User: The target is the bacterial UPF0250 protein PG1C_00135: MDKPTLIDFPCDFPLKIMGAHADDFAQTIASVVIKHAPEFDAATMTMRPSRAGNYLALTCTVRATSQTQLDALYLELGAHPMVKVVL
The starting nanobody is: EVQLVESGGGLVQAGGSLRLSCAASGFSVSSYFMMWYRQAPGKQRVVVASIYPNGYILYSNSVKGRFTISRDNAKNTVYLQMNSLKPEDTAVYYCARFLLEDGEFSEHWGQGTQVTVSS

Co-folded model of the target and the binder:
Amino acid sequence: MDKPTLIDFPCDFPLKIMGAHADDFAQTIASVVIKHAPEFDAATMTMRPSRAGNYLALTCTVRATSQTQLDALYLELGAHPMVKVVL
Amino acid sequence: EVQLVESGGGLVQAGGSLRLSCAASGFSVSSYFMMWYRQAPGKQRVVVASIYPNGYILYSNSVKGRFTISRDNAKNTVYLQMNSLKPEDTAVYYCARFLLEDGEFSEHWGQGTQVTVSS
Repeated sequence: MDKPTLIDFPCDFPLKIMGAHADDFAQTIASVVIKHAPEFDAATMTMRPSRAGNYLALTCTVRATSQTQLDALYLELGAHPMVKVVL
Repeated sequence: EVQLVESGGGLVQAGGSLRLSCAASGFSVSSYFMMWYRQAPGKQRVVVASIYPNGYILYSNSVKGRFTISRDNAKNTVYLQMNSLKPEDTAVYYCARFLLEDGEFSEHWGQGTQVTVSS
């Protein structure tokens, strides 16, 4: 039976955020990430359209400092109306 | 061929429990982002629980503390243990597999299993 993962904090954690193809997607998501990880440098964020072109995929590598911080970030991103899935 | 087959749904009274199973074939559940979604009548499909390849687990606030996601790599199966069930948990529950690699996004879905919680 799987246990919850014991992530060694702090760590650099790559979040992948898939969402609608919208002009303000990257800016909006970067704002959410900075709220939870104020040291996040948005210039390091990458964005790619999906191969089929239906979605944008963002990669935000954040300095995760605790399980509570990481969960809160994932939950806010996953609840965002522009976001299809956070991986 | 990738397949996801959900089972374990049914009718249960409020306060009861169910265990859903998602039997996977064509891939290893430990290598992919595996999630349970649910869709209530007339509503959008929403995520309820996720288990990641590195073992990271996340629950929606509505199920946290009542539901437990797990996987058995030997049986290649993902589970959702649902305790303290409420009528608002009534929905079709879907197992989903996600991968994003080399710019390729893929998603695969099971057929769904109905959970009905009576008051």
Where do they meet?

Model: The binder's CDR2 lies against the target's helical residues Leu70, Asp71, Tyr74 and Leu75. CDR3 covers strand residues including Met18, Tyr55, Lys84 and Val85, and reaches loop residue Arg51. Numbering is sequential along each chain, not an antibody scheme. All structures and binding effects here are inferred by computation, not observed.

User: What do the binder mutations p.Gly103Phe and p.Phe105Thr do together?

Model: The mutant ranks far below its parent, the best design so far, and has no reliable pose. In the parent's CDR3, Gly103 grazes the target's Pro49 to Arg51, while Phe105 rests against Met18, Tyr55, Lys84 and Val85. Losing that ring could be costly, but neither mutation is tested alone.

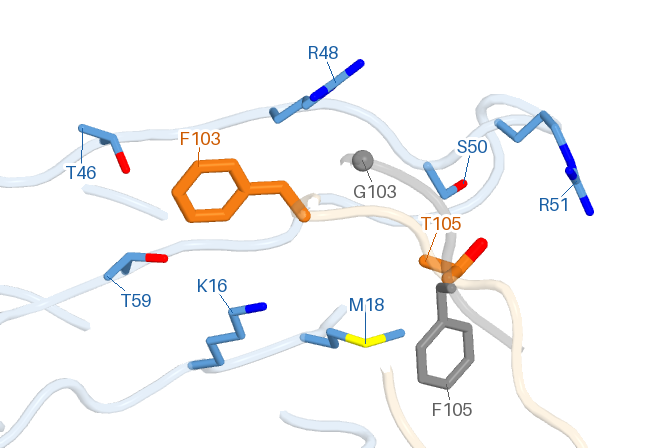
The p.Gly103Phe and p.Phe105Thr sites near target Met18 and Arg51, with old side chains gray, new ones orange and target residues blue. Each close-up shows one of several predicted models, with close polar atoms joined by dashes; the text goes by what most predictions agree on, which may be fewer bonds.

User: What about p.Tyr56His in CDR2?

Model: Predicted binding is much weaker. Tyr56 lies against the target's Ile7, Leu70 and Tyr74 and hydrogen-bonds to Asp71. The mutant cannot be placed confidently; histidine may be too short and polar to do both jobs.

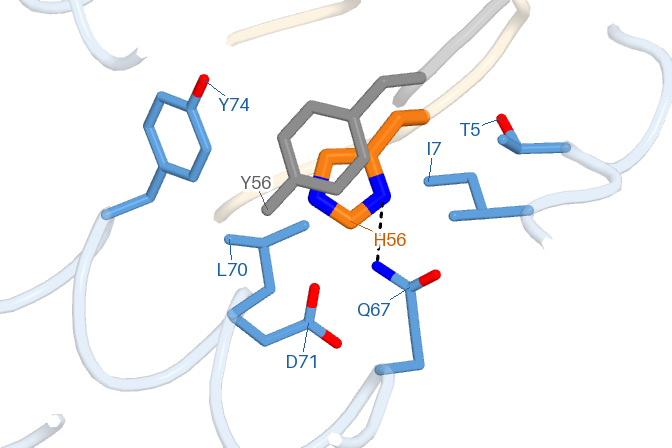
The p.Tyr56His site with target Ile7, Leu70, Asp71 and Tyr74.

User: And p.Leu58Val?

Model: It ranks far lower. Leu58, also in CDR2, nestles against the target's Asp71, Tyr74 and Leu75. Shorter valine may not reach them, though no dependable pose confirms this.

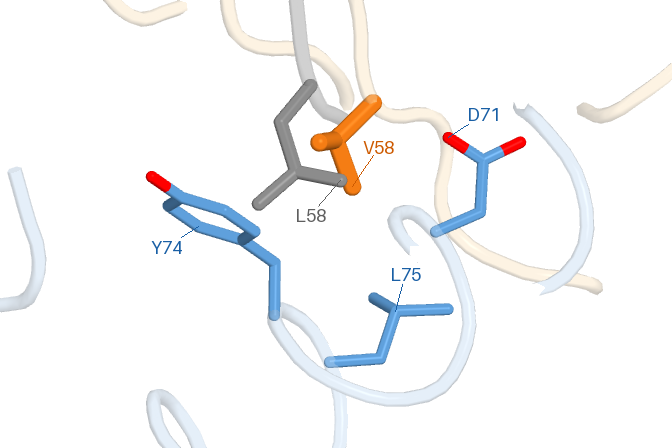
The p.Leu58Val site beside target Asp71, Tyr74 and Leu75.

User: How does p.Tyr56Asn fare?

Model: By the model, it is much less likely to bind, and its placement is uncertain. Asparagine can form hydrogen bonds, but probably lacks both tyrosine's reach toward target Asp71 and its broad packing surface.

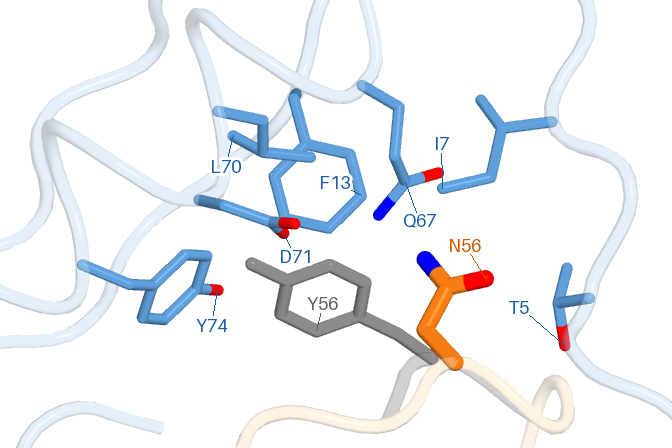
The p.Tyr56Asn mutant laid onto the parent's pose, near target Leu70, Asp71 and Tyr74.

User: What happens with p.Leu58Tyr?

Model: The ranking falls steeply, and no trustworthy pose emerges. A rigid ring may crowd the target helix where leucine fits. Alongside the valine result, this suggests a narrow size preference.

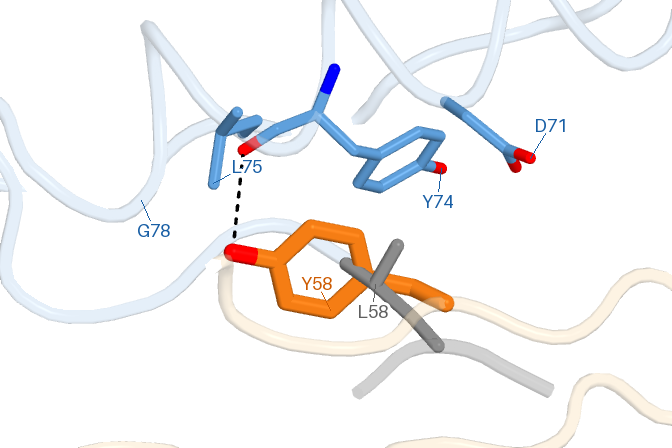
The p.Leu58Tyr site with target Asp71, Tyr74, Leu75 and Gly78.

User: And p.Gly103Pro?

Model: Predicted binding is far weaker, with no clear placement. Gly103 hardly meets the target, so lost contacts explain little. Proline may force an unsuitable backbone shape on CDR3.

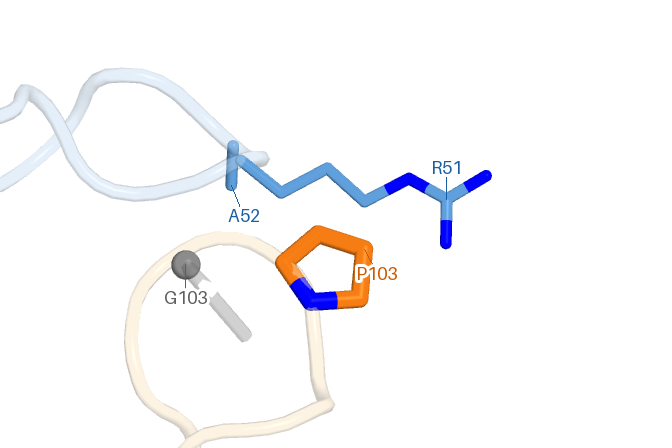
The p.Gly103Pro mutant overlaid on the parent's pose, near target Arg51 and Ala52.

User: What about p.Leu58Ile with p.Leu100Trp?

Model: This mutant ranks lower. Ile58 keeps the target's Tyr74 and Leu75 but loses Asp71. In CDR3, Trp100 retains leucine's packing against target Lys16, Met18 and Ala57 and adds Ser50, but the backbone hydrogen bond to Lys16 disappears. Binder Tyr56 also gains contact with target Gln67. The losses may outweigh the gains, and either mutation could be responsible.

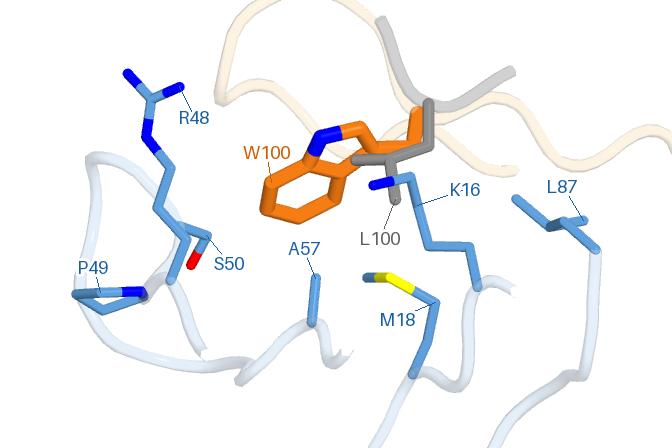
The p.Leu100Trp site among target Lys16, Met18, Ser50 and Ala57.

User: What does p.Glu107Met do?

Model: It makes binding much less likely, by the model, and leaves the pose unresolved. Glu107 in CDR3 forms a salt bridge with target Lys84. Uncharged methionine cannot, which plausibly explains the drop.

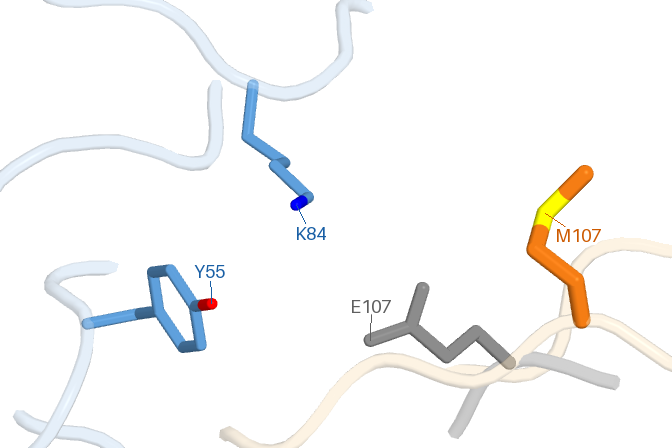
The p.Glu107Met site with target Tyr55 and Lys84.

User: And p.Asn54Val?

Model: It ranks far lower, without a reliable pose. Asn54 only brushes the target's Thr5 and Phe13, so contacts do not explain this. Asparagine tolerates turn shapes that branched valine resists, which might matter in CDR2.

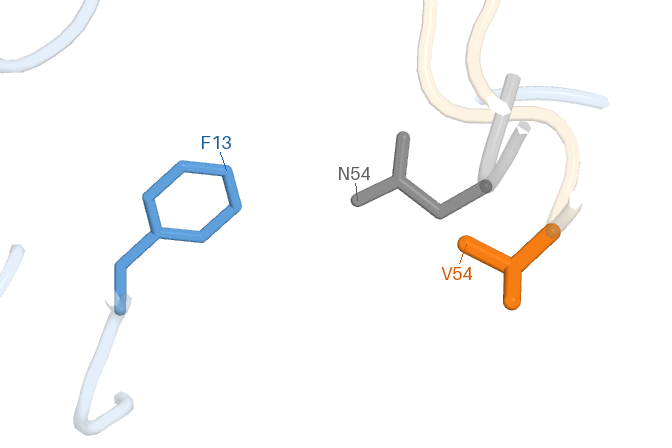
The p.Asn54Val site beside target Phe13.

User: How about p.Tyr56Ala plus p.Gly103Ser?

Model: Modelled binding is much weaker, and the arrangement is uncertain. Alanine removes the ring and hydroxyl that meet the target helix. That fits the other Tyr56 results, although serine's share is unknown.

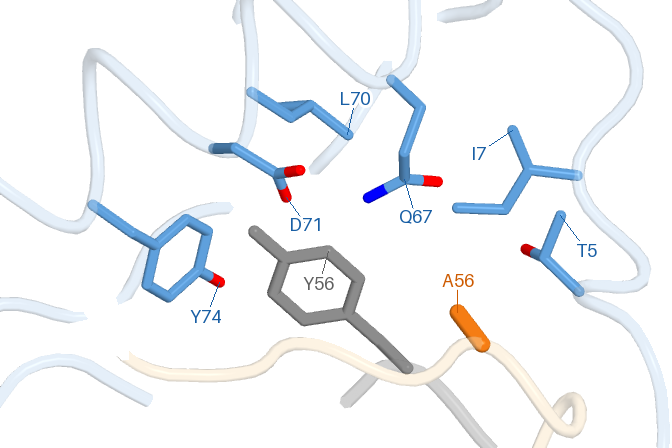
The p.Tyr56Ala site facing target Ile7, Leu70, Asp71 and Tyr74.

User: What of p.Tyr56Phe?

Model: This too ranks far lower, with no convincing pose. Phenylalanine keeps the ring and lacks only the hydroxyl, suggesting that the hydrogen bond to target Asp71 matters greatly.

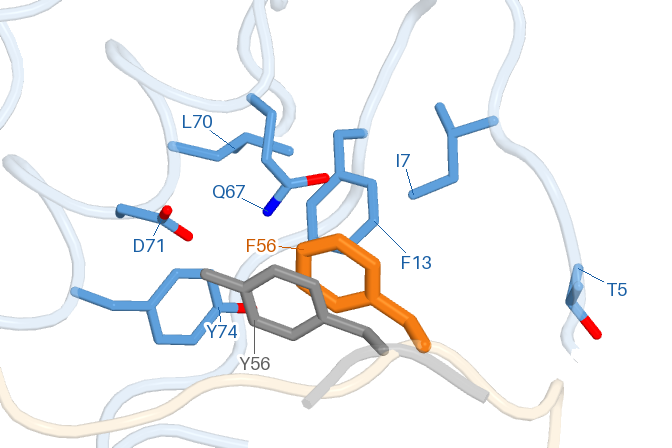
The p.Tyr56Phe site near target Phe13, Leu70, Asp71 and Tyr74.

User: And p.Tyr56Arg?

Model: The model finds it far less likely to bind and cannot place it securely. Arginine could in principle pair with target Asp71, but its flexible, charged side chain probably replaces the ring poorly against Ile7, Leu70 and Tyr74.

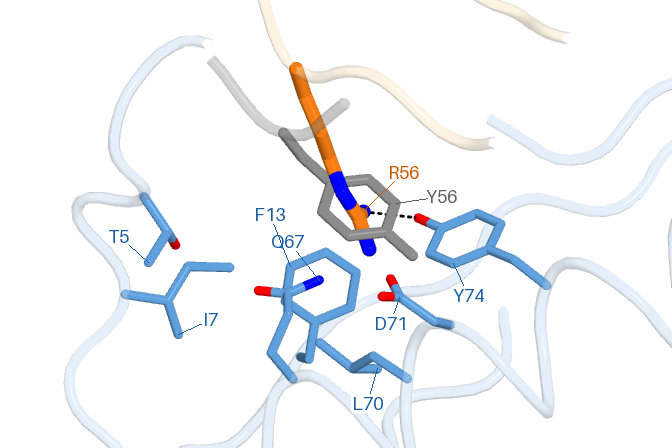
The p.Tyr56Arg site among target Ile7, Leu70, Asp71 and Tyr74.

User: What do p.Phe33Ala and p.Gly103Gln do together?

Model: The mutant ranks higher than the starting design and replaces it as the parent, carrying both mutations forward. In CDR1, Phe33 leans on target Leu87, which Ala33 scarcely reaches. Where glycine only grazes the target, Gln103 hydrogen-bonds to the backbone of Pro49 and pairs its own backbone with that of Arg51. These bonds may secure CDR3, but the two mutations' effects cannot be separated.

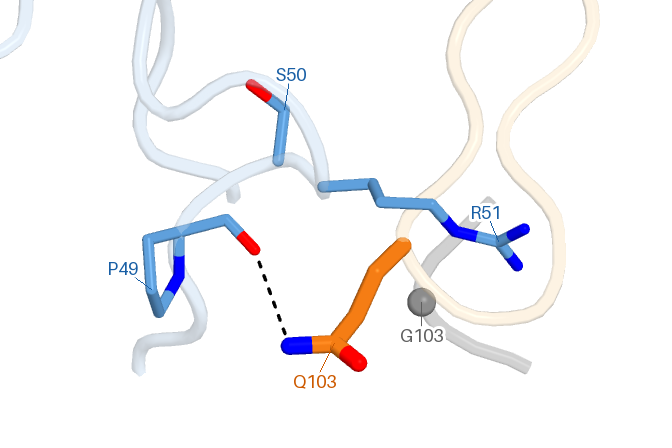
The p.Gly103Gln site with target Pro49, Ser50 and Arg51.

User: What about p.Leu99Ser on that parent?

Model: Predicted binding is stronger, so the mutation is kept. Either residue at this CDR3 position only skims target Leu87. Elsewhere, binder Phe98 loses target Leu87, binder Leu100 loses target Ala57, and binder Glu104 loses its salt bridge to target Arg51. The contacts do not explain the gain.

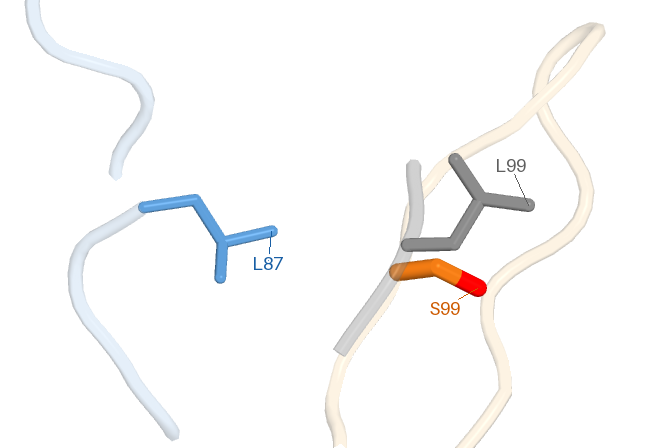
The p.Leu99Ser site beside target Leu87.

User: And p.Leu100Phe?

Model: By the model, it is more likely to bind, and it becomes the parent. Leu100 by now packs only against target Met18, whereas Phe100 also reaches Ser50 and Ala57, so the flat ring may fill this surface better. Binder Tyr56 gains target Phe13, binder Gln103 settles against target Arg51, and the Glu104 salt bridge returns.

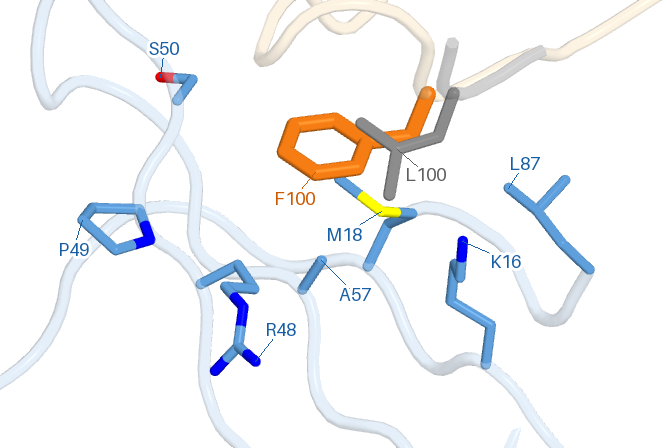
The p.Leu100Phe site among target Met18, Ser50 and Ala57.

User: How do p.Asn54Phe and p.Phe98Met fare together?

Model: They rank lower, so the parent stays. Phe54 packs against target Phe13, which asparagine only brushes, and Met98 in CDR3 keeps phenylalanine's contact with target Val85. Binder Phe100 gains target Lys16 and binder Gln103 regains a hydrogen bond to target Pro49, but binder Tyr56 loses Phe13. The new ring may compete with Tyr56, though either mutation could cause the decline.

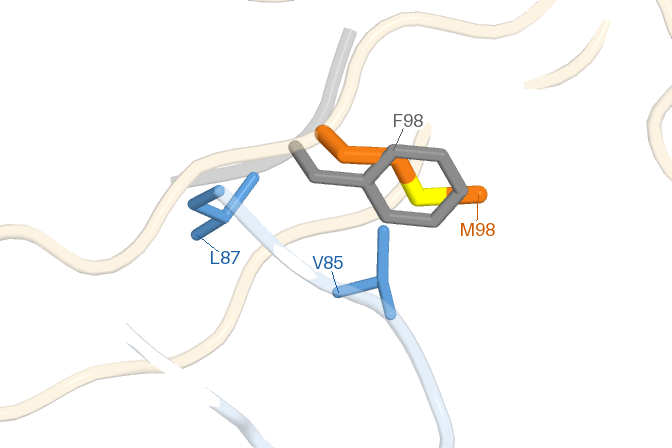
The p.Phe98Met site with target Val85 and Leu87.

User: Which design ranks highest overall?

Model: The one carrying p.Phe33Ala, p.Leu99Ser, p.Leu100Phe and p.Gly103Gln, which ranks far above the start and has a confidently predicted interface. Its sequence is: EVQLVESGGGLVQAGGSLRLSCAASGFSVSSYAMMWYRQAPGKQRVVVASIYPNGYILYSNSVKGRFTISRDNAKNTVYLQMNSLKPEDTAVYYCARFSFEDQEFSEHWGQGTQVTVSS

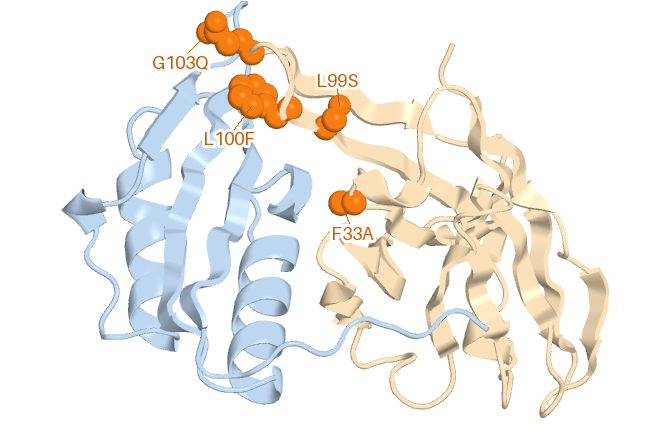
The whole final complex, with the target pale blue, the binder pale orange and side chains that differ from the start as orange spheres.

User: What does this target want from a binder?

Model: Against the target helix, the predictions favor Tyr56, with both ring and hydroxyl, and the medium-sized, nonpolar Leu58. Binder Tyr52, never varied, adds packing and a hydrogen bond to the backbone of target Val86.

Around target Met18, they favor the aromatic Phe100 and probably Phe105. Acidic binder residues meet the target's positive charges: Glu107 pairs with Lys84, and the untested Glu104 with Arg51. Small, polar Ser99 is preferred to leucine, and hydrogen-bonding Gln103 is favored in combination with Ala33.

The predictions argue against replacing Tyr56, shrinking or enlarging Leu58, removing the charge at 107, or putting proline at 103 or valine at 54. Extra contacts alone do not ensure a higher rank.